# Fitting a helical minibinder to a phage tail tube protein

A tryptophan, the largest of the amino acids, sits in a loop of the lambda phage tail tube protein N-terminal domain-containing protein, just ahead of a leucine and a proline. That protein was the target for a minibinder of 68 residues arranged in three helices.

Target sequence: MVGTPRTGFGALLQKGDGASPENFVSILGIKSISGPDISRDTHDTTDMLQADQFRRFIGGLVDGGSVSFDANWLPLDPTQNQDEGGLMAEFDKESCESSGNWRIVTPSCPGEDEVSVDFAGVLSGSSFEIPMDDLMAFTGEIKVSGRVALDITTAA

Starting binder: SRAANREFNLAMAAAQERMERLPPEQKIELKQILQEELAKAKAQPGASMRSQRQALLDAMQRYFRENQ

The predicted pose of the binder on its target:
Amino acid sequence: MVGTPRTGFGALLQKGDGASPENFVSILGIKSISGPDISRDTHDTTDMLQADQFRRFIGGLVDGGSVSFDANWLPLDPTQNQDEGGLMAEFDKESCESSGNWRIVTPSCPGEDEVSVDFAGVLSGSSFEIPMDDLMAFTGEIKVSGRVALDITTAA
Amino acid sequence: SRAANREFNLAMAAAQERMERLPPEQKIELKQILQEELAKAKAQPGASMRSQRQALLDAMQRYFRENQ
């Protein structure tokens, strides 16, 4: 696959509905998406019997990190508001049901494969912003839980 | 409830539209009030996203009543 650099314009943040097969809905109003900031713990295995003086490590657990986003606030949009399945409704869920499935879909040109970053996560935070020179907005943070997967949907 | 959520969403959308139509000086004044009210709401014990949104709506509606 030949990769072409792209701006972030046209990227989508999508939220799954939990169905089988699962349906994903694009969150309207997204201005920017950052992450996931994946990291791995390391564990020092250096000992006094090594043949050299360099530290040695093995990898530990992988943390999927967090995804952050900024959005214009659209109170009537069911993807954002308190309607069933909207972002604000996520804060009303009980802890055992708070994890959902999410996707970040990269922009693609017609005829190109579509690439997404798929992950499970919890909408863990949000903050409202009141810019003097722009529309009202909010930020959100999704704490990734489990694997982050790259998925490729082949162009028709 | 769904009915209460829908009523809130409609009120919020209407308030935002009305704010955007205000004269520039009043829009700036209202946005400053909203920034202050949001900060107060966040500082309250037990603050939630719902309480913050309600504080913003209440502040906008109060402003519109006082500046009709």

Every structure and every effect on binding described here was predicted by computer, not measured. Each design was made from the best design so far and compared with it. Changes always refer to the binder, and target residues are identified as such.

## Positions along the three helices

The first design combined N9D in helix 1 with Q52N in helix 3. The starting binder could not be placed reliably on the target, so none of its residues had known partners. Predicted binding was reduced. The variant, with an added negative charge and a shortened amide, had no dependable placement either.

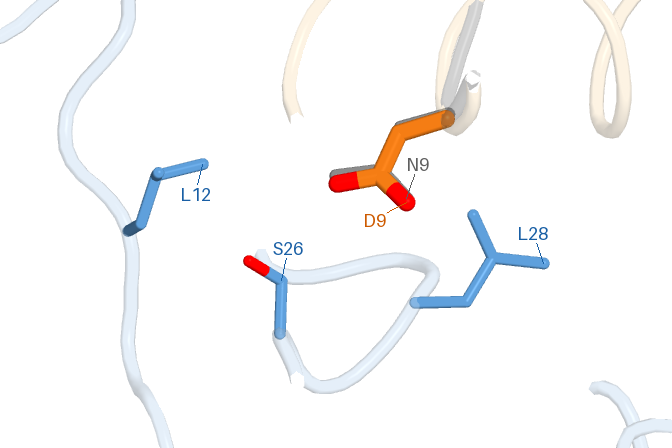
N9D with target residues L12, S26 and L28 in blue, the old side chain in gray and the new in orange, with the old binder laid onto the new pose. The close-ups each come from a single predicted structure, whose polar contacts are dashed; only those that persist from model to model count as bonds in the text.

Next, A13V put a branched side chain in helix 1, while M49Q exchanged a greasy methionine in helix 3 for a polar amide. The pair scored below the start. Losing hydrophobic surface may have mattered, but the binding mode remained uncertain.

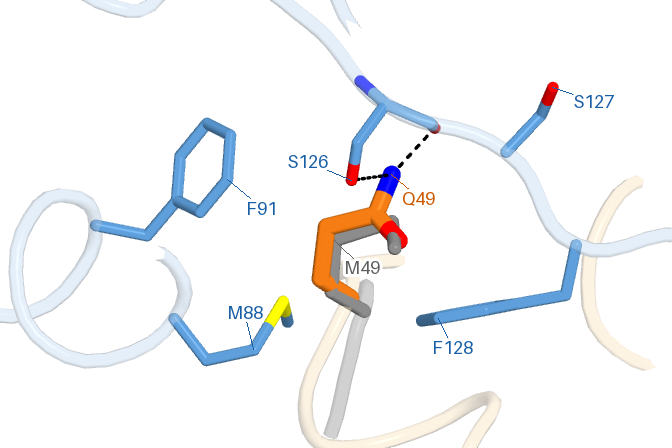
M49Q with target residues M88, F91, S126, S127 and F128.

L34S replaced a leucine in helix 2 with a small, polar serine. By the model, this design was less likely to bind. No contacts could be assigned, although serine generally offers less packing and supports a helix less well than leucine.

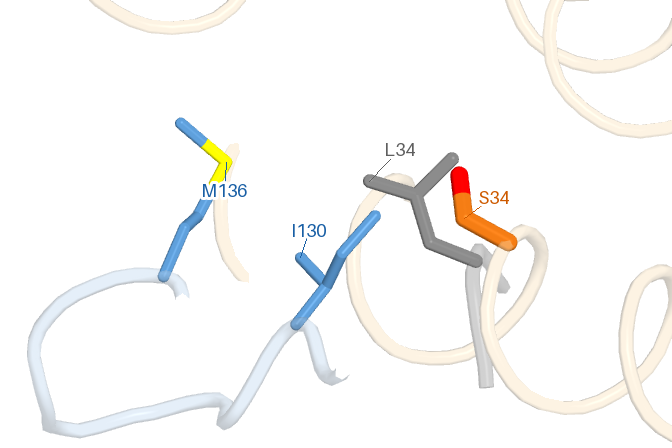
L34S with target residues I130 and M136.

In helix 3, R53K kept the positive charge but traded arginine's flat guanidinium group for an amine. The change was predicted to be deleterious, and no trustworthy structure emerged to say why.

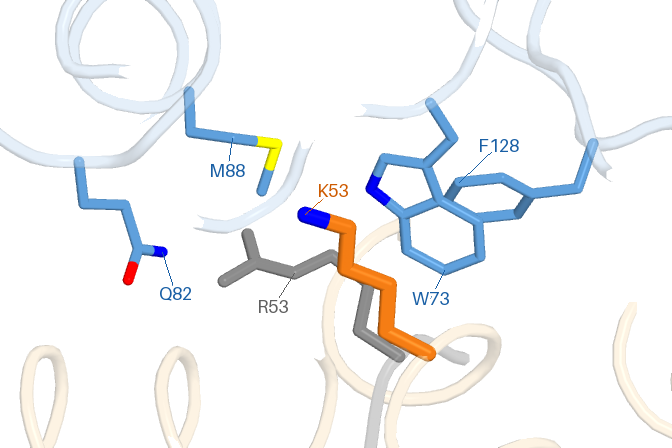
R53K with target residues W73, Q82, M88 and F128.

N5H and A13W brought aromatic rings to helix 1 in place of an amide and a methyl group. Predicted binding was reduced. With the binder's position still unresolved, the cause was unclear.

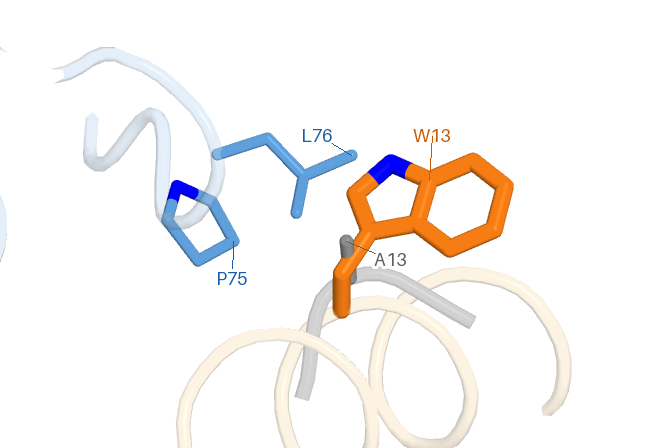
A13W with target residues P75 and L76.

L34V shortened the helix 2 leucine while keeping it hydrophobic. It scored below the start and gave no reliable contacts. Taken with the serine result, this suggested that leucine's reach or its preference for helices mattered here.

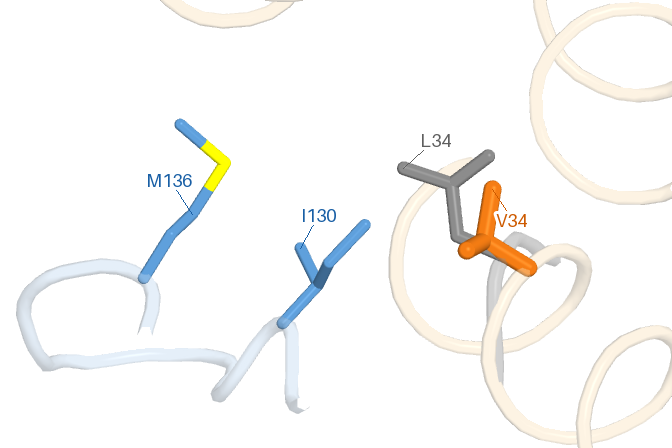
L34V with target residues I130 and M136.

Another design enlarged the same leucine with L34Y and removed a helix 1 amide with N9A. The combination was predicted to be deleterious. Its docking was uncertain, and the starting sequence remained the best design so far.

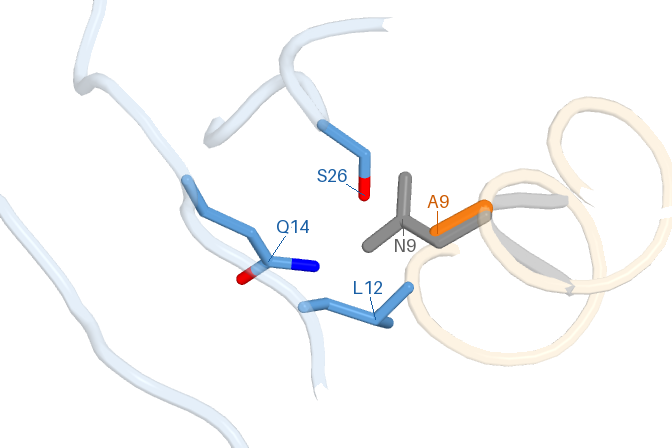
N9A with target residues L12, Q14 and S26, with the old binder laid onto the new pose.

## The target loops around I130 and Q82

Q35R replaced a neutral glutamine in helix 2, whose partners were unknown, with a longer, positively charged arginine. Predicted binding was improved, and the change was carried forward. The binder now had a well-defined position, in which R35 hydrogen-bonded to the backbone of target I130 and lay against target I130 and M132. Arginine probably suited this loop because its tip can donate hydrogen bonds to an exposed backbone while its hydrocarbon stem covers greasy side chains.

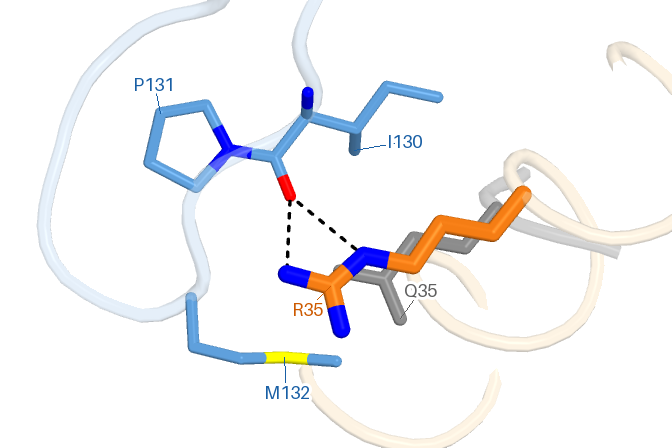
Q35R with target residues I130, P131 and M132.

On this new background, N9D was tried alone. The binder's N9 had rested against target P75 and N81 and hydrogen-bonded to target Q82. The design was far less likely to bind, by the model, and its placement became uncertain. Aspartate has nearly the shape of asparagine, but its side chain cannot donate a hydrogen bond, and its charge may have been unwelcome near target D83.

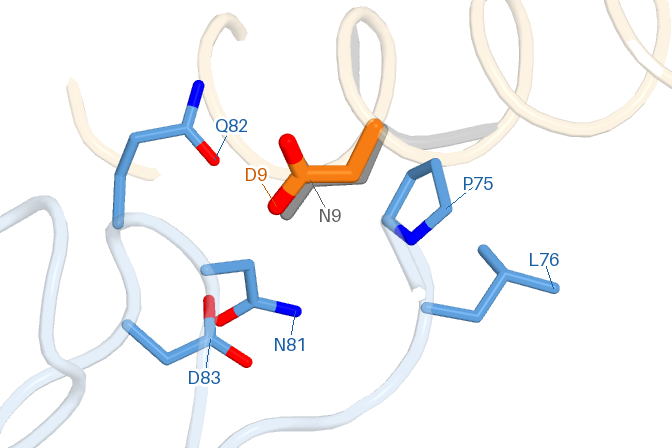
N9D with target residues P75, L76, N81, Q82 and D83, with the variant laid onto the earlier design's pose.

M12F and L56F introduced two phenylalanines. In helix 1, M12 had contacted target P75, while L56 in helix 3 had only grazed target I130 and M136. The pair scored far below the best design so far, with no clear binding mode. Two rigid rings may have crowded the interface, though this design could not separate their effects.

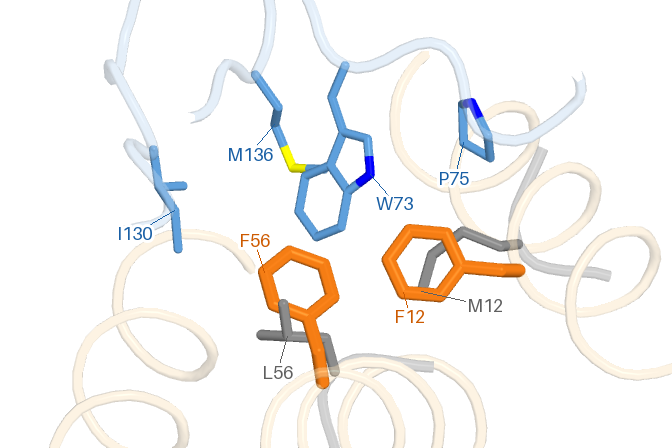
L56F and M12F with target residues W73, P75, I130 and M136.

N5D came with L34M, altering an asparagine that had leaned on target Q82 and a leucine that had met target I130. Predicted binding was greatly reduced, and the new contacts could not be trusted. Another acid near target D83 was one possible cause, and a floppier side chain against target I130 was another.

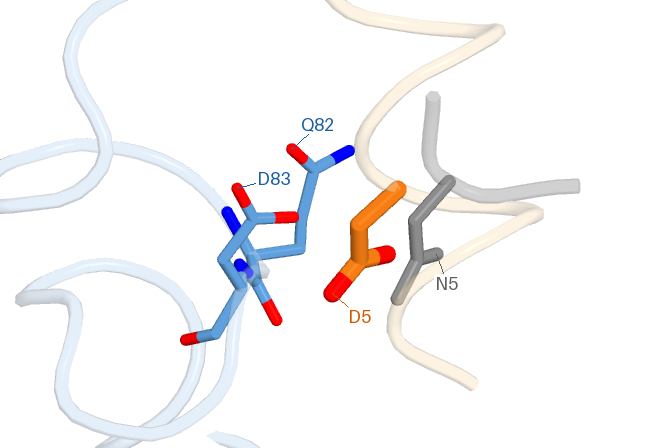
N5D with target residues Q82 and D83, with the variant laid onto the earlier design's pose.

N9L and L38Q shifted polarity in opposite directions. N9 had supplied a hydrogen bond to target Q82, and L38 in helix 2 had sat against target F128. Together they were predicted to be strongly deleterious, and the binder lost its defined position. Either could have been a mismatch, since leucine's side chain cannot hydrogen-bond and glutamine makes a more polar cover for an aromatic ring.

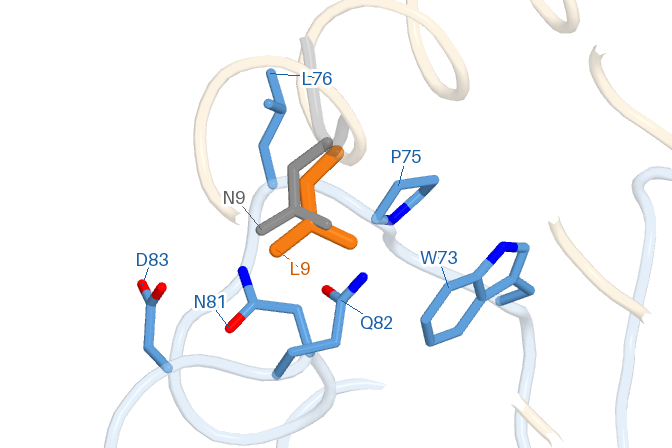
N9L with target residues W73, P75, L76, N81, Q82 and D83, with the variant laid onto the earlier design's pose.

## Around target F128, W73 and M136

L38F alone offered a ring where leucine had touched F128, on a strand of the target. It scored below the best design so far and could not be docked with confidence. Aromatic rings can stack, but this spot may have favored leucine's smaller shape.

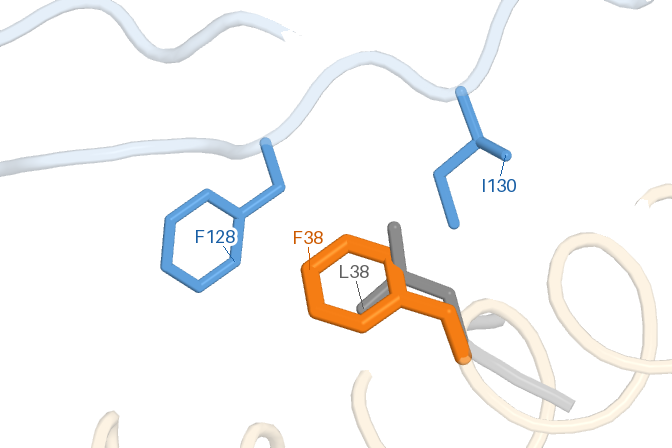
L38F with target residues F128 and I130.

Within helix 1, N9G removed the side chain that had bonded to target Q82, and M19W enlarged one that had touched target M136. By the model, binding became much less likely. No reliable arrangement emerged, but glycine could have loosened the helix, and tryptophan may have been too bulky.

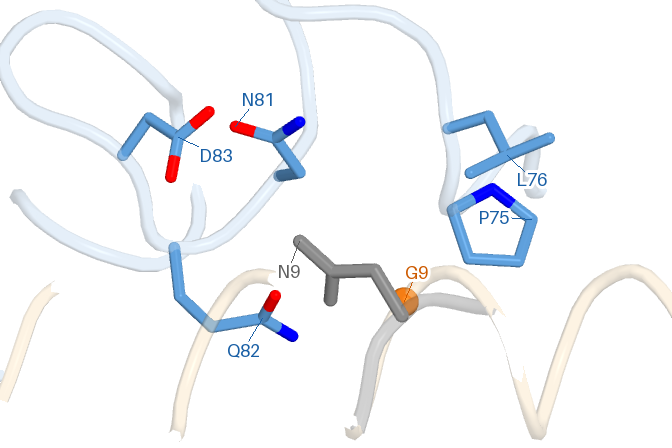
N9G with target residues P75, L76, N81, Q82 and D83.

The next design paired A3E with M12F, both in helix 1. A3 had made no lasting contact with the target, and M12 had rested on target P75. Predicted binding was greatly improved, and both changes were kept alongside Q35R.

E3 found no steady partner, whereas F12 reached target W73 and M136 as well as P75. Elsewhere, the binder's Q52 gained a hydrogen bond to the backbone of target F128, and its Q16 and M19 lost touch with target M136. The ring plausibly filled a hydrophobic gap between two target loops, although glutamate near the start of a helix can also stabilize it, so neither change could take sole credit. The earlier result with M12F may have reflected its pairing with L56F or the absence of A3E.

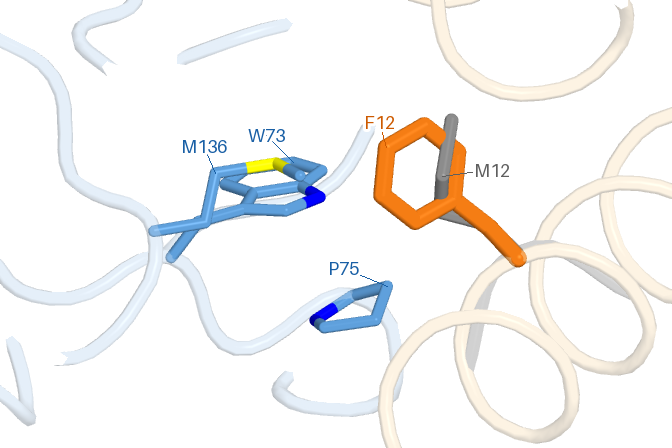
M12F with target residues W73, P75 and M136.

## The target stretch from Q82 to D92

N9D was then combined with R50Q in helix 3. N9 had touched target N81 and hydrogen-bonded to target Q82, while R50 had formed a salt bridge with target D92. This design scored far below the best so far and had no dependable placement. Both changes made the binder more negative, which may have been costly against an acidic target.

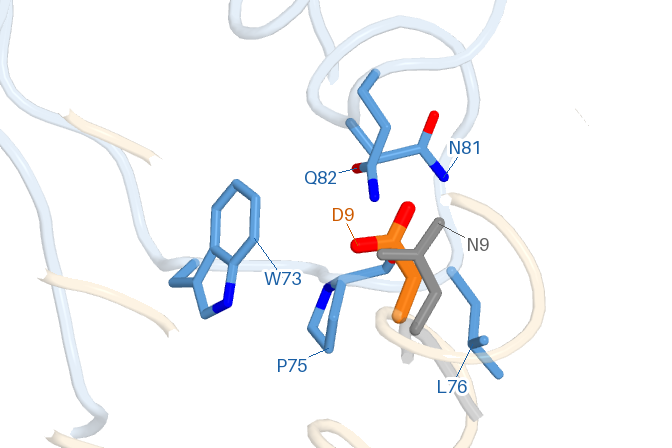
N9D with target residues W73, P75, L76, N81 and Q82, with the variant laid onto the earlier design's pose.

R50Q and R53M removed two arginines from helix 3. R50 had paired with target D92, and R53 had lain against target W73, M88 and F128 while hydrogen-bonding to target Q82. The design was more likely to bind, by the model, and both changes were carried forward.

Q50 only brushed target Q82. M53 kept the hydrophobic partners of the arginine without its hydrogen bond, and the binder's N9 regained contact with target P75. Methionine may have filled this greasy patch without the cost of burying a charge, although neither change was tested alone. The salt bridge was evidently dispensable in this combination.

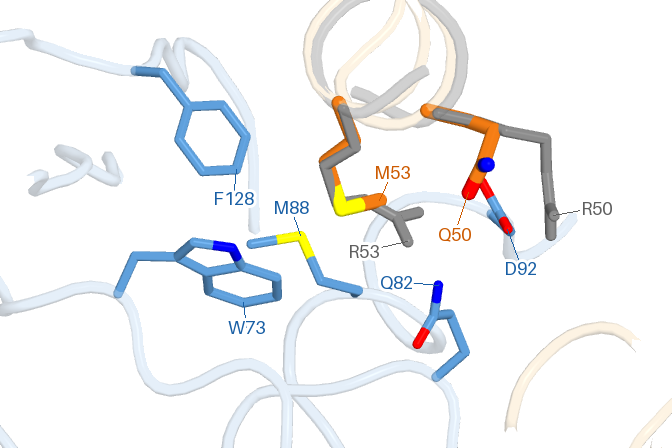
R53M and R50Q with target residues W73, Q82, M88, D92 and F128.

With those changes in place, N9D was tested by itself, replacing an asparagine that had touched target P75 and bonded to target Q82. Predicted binding was sharply reduced. This time the contacts could be read: D9 lay against target N81 and Q82 and hydrogen-bonded to both the backbone and side chain of the latter, but sat close to the negative charge of target D83. The binder's A13 picked up target P75, while its L10 and M60 lost target L76 and M136, respectively. Charge repulsion and lost packing probably outweighed the added hydrogen bonding.

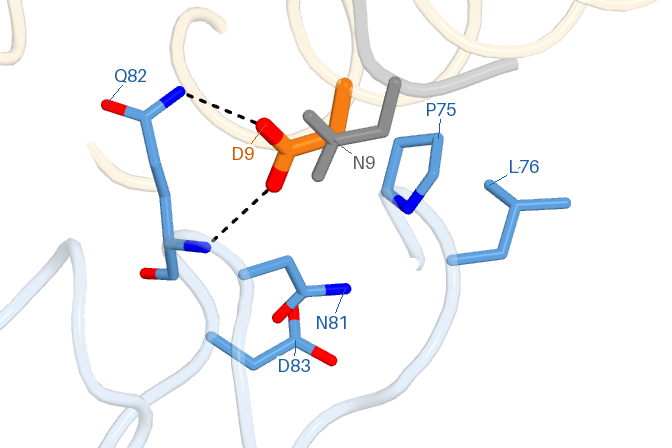
N9D with target residues P75, L76, N81, Q82 and D83.

N9D was also paired with Q26S in helix 2. N9 had the same target partners, P75 and Q82, and Q26 had no consistent ones. The pair was predicted to be deleterious. D9 made the same contacts as before, again near target D83, and S26 stayed without a steady partner. The binder's A13 gained target P75 and its Q50 bonded to the backbone of target M88, while its Q16 and M60 lost target P75 and M136, respectively. Repulsion remained the likely problem, and the contacts did not clearly explain the milder drop.

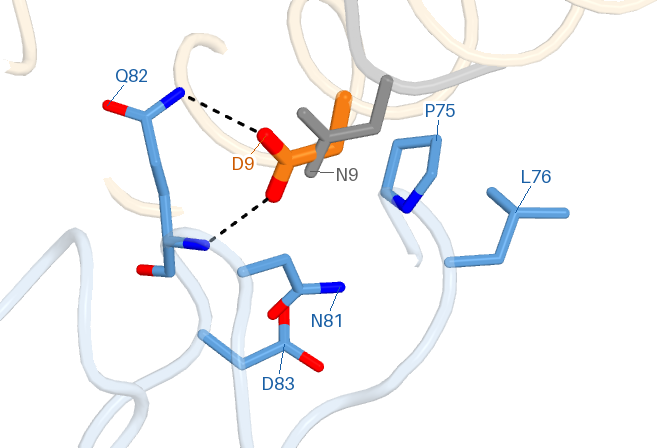
N9D, from the design with Q26S, with target residues P75, L76, N81, Q82 and D83.

## The whole interface

The best design overall carried A3E, M12F, Q35R, R50Q and R53M. It scored far above the start and had a confidently predicted interface.

Final binder: SREANREFNLAFAAAQERMERLPPEQKIELKQILREELAKAKAQPGASMQSQMQALLDAMQRYFRENQ

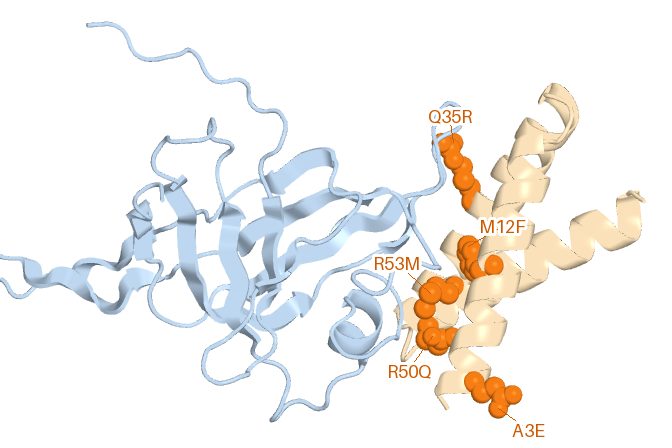
The final complex, with the target in pale blue, the binder in pale orange and the side chains that differ from the start as orange spheres.

The predictions favored a hydrophobic center edged with hydrogen bonds. In that center, the binder's aromatic F12 met target W73, P75 and M136, and its flexible, uncharged M53 met target W73, M88 and F128, though each arrived with a second change. The binder's M49 lay among target M88, F91, F128 and F138, and its leucines at 34, 38 and 56 covered target F128 and I130.

At the edges, the model favored long polar side chains that could reach the target's backbone. Arginine at binder position 35 was the only change predicted to help on its own. The binder's K31 bonded to the same target loop, and its Q52 to the strand at target F128. Binder position 9 did best as a neutral asparagine facing target Q82.

The clearest thing to avoid, by these predictions, was aspartate at binder position 9, beside target D83. They also argued against shrinking the binder's L34 or putting phenylalanine at its position 38 and, less directly, against a polar residue at its position 49 or a ring at 56.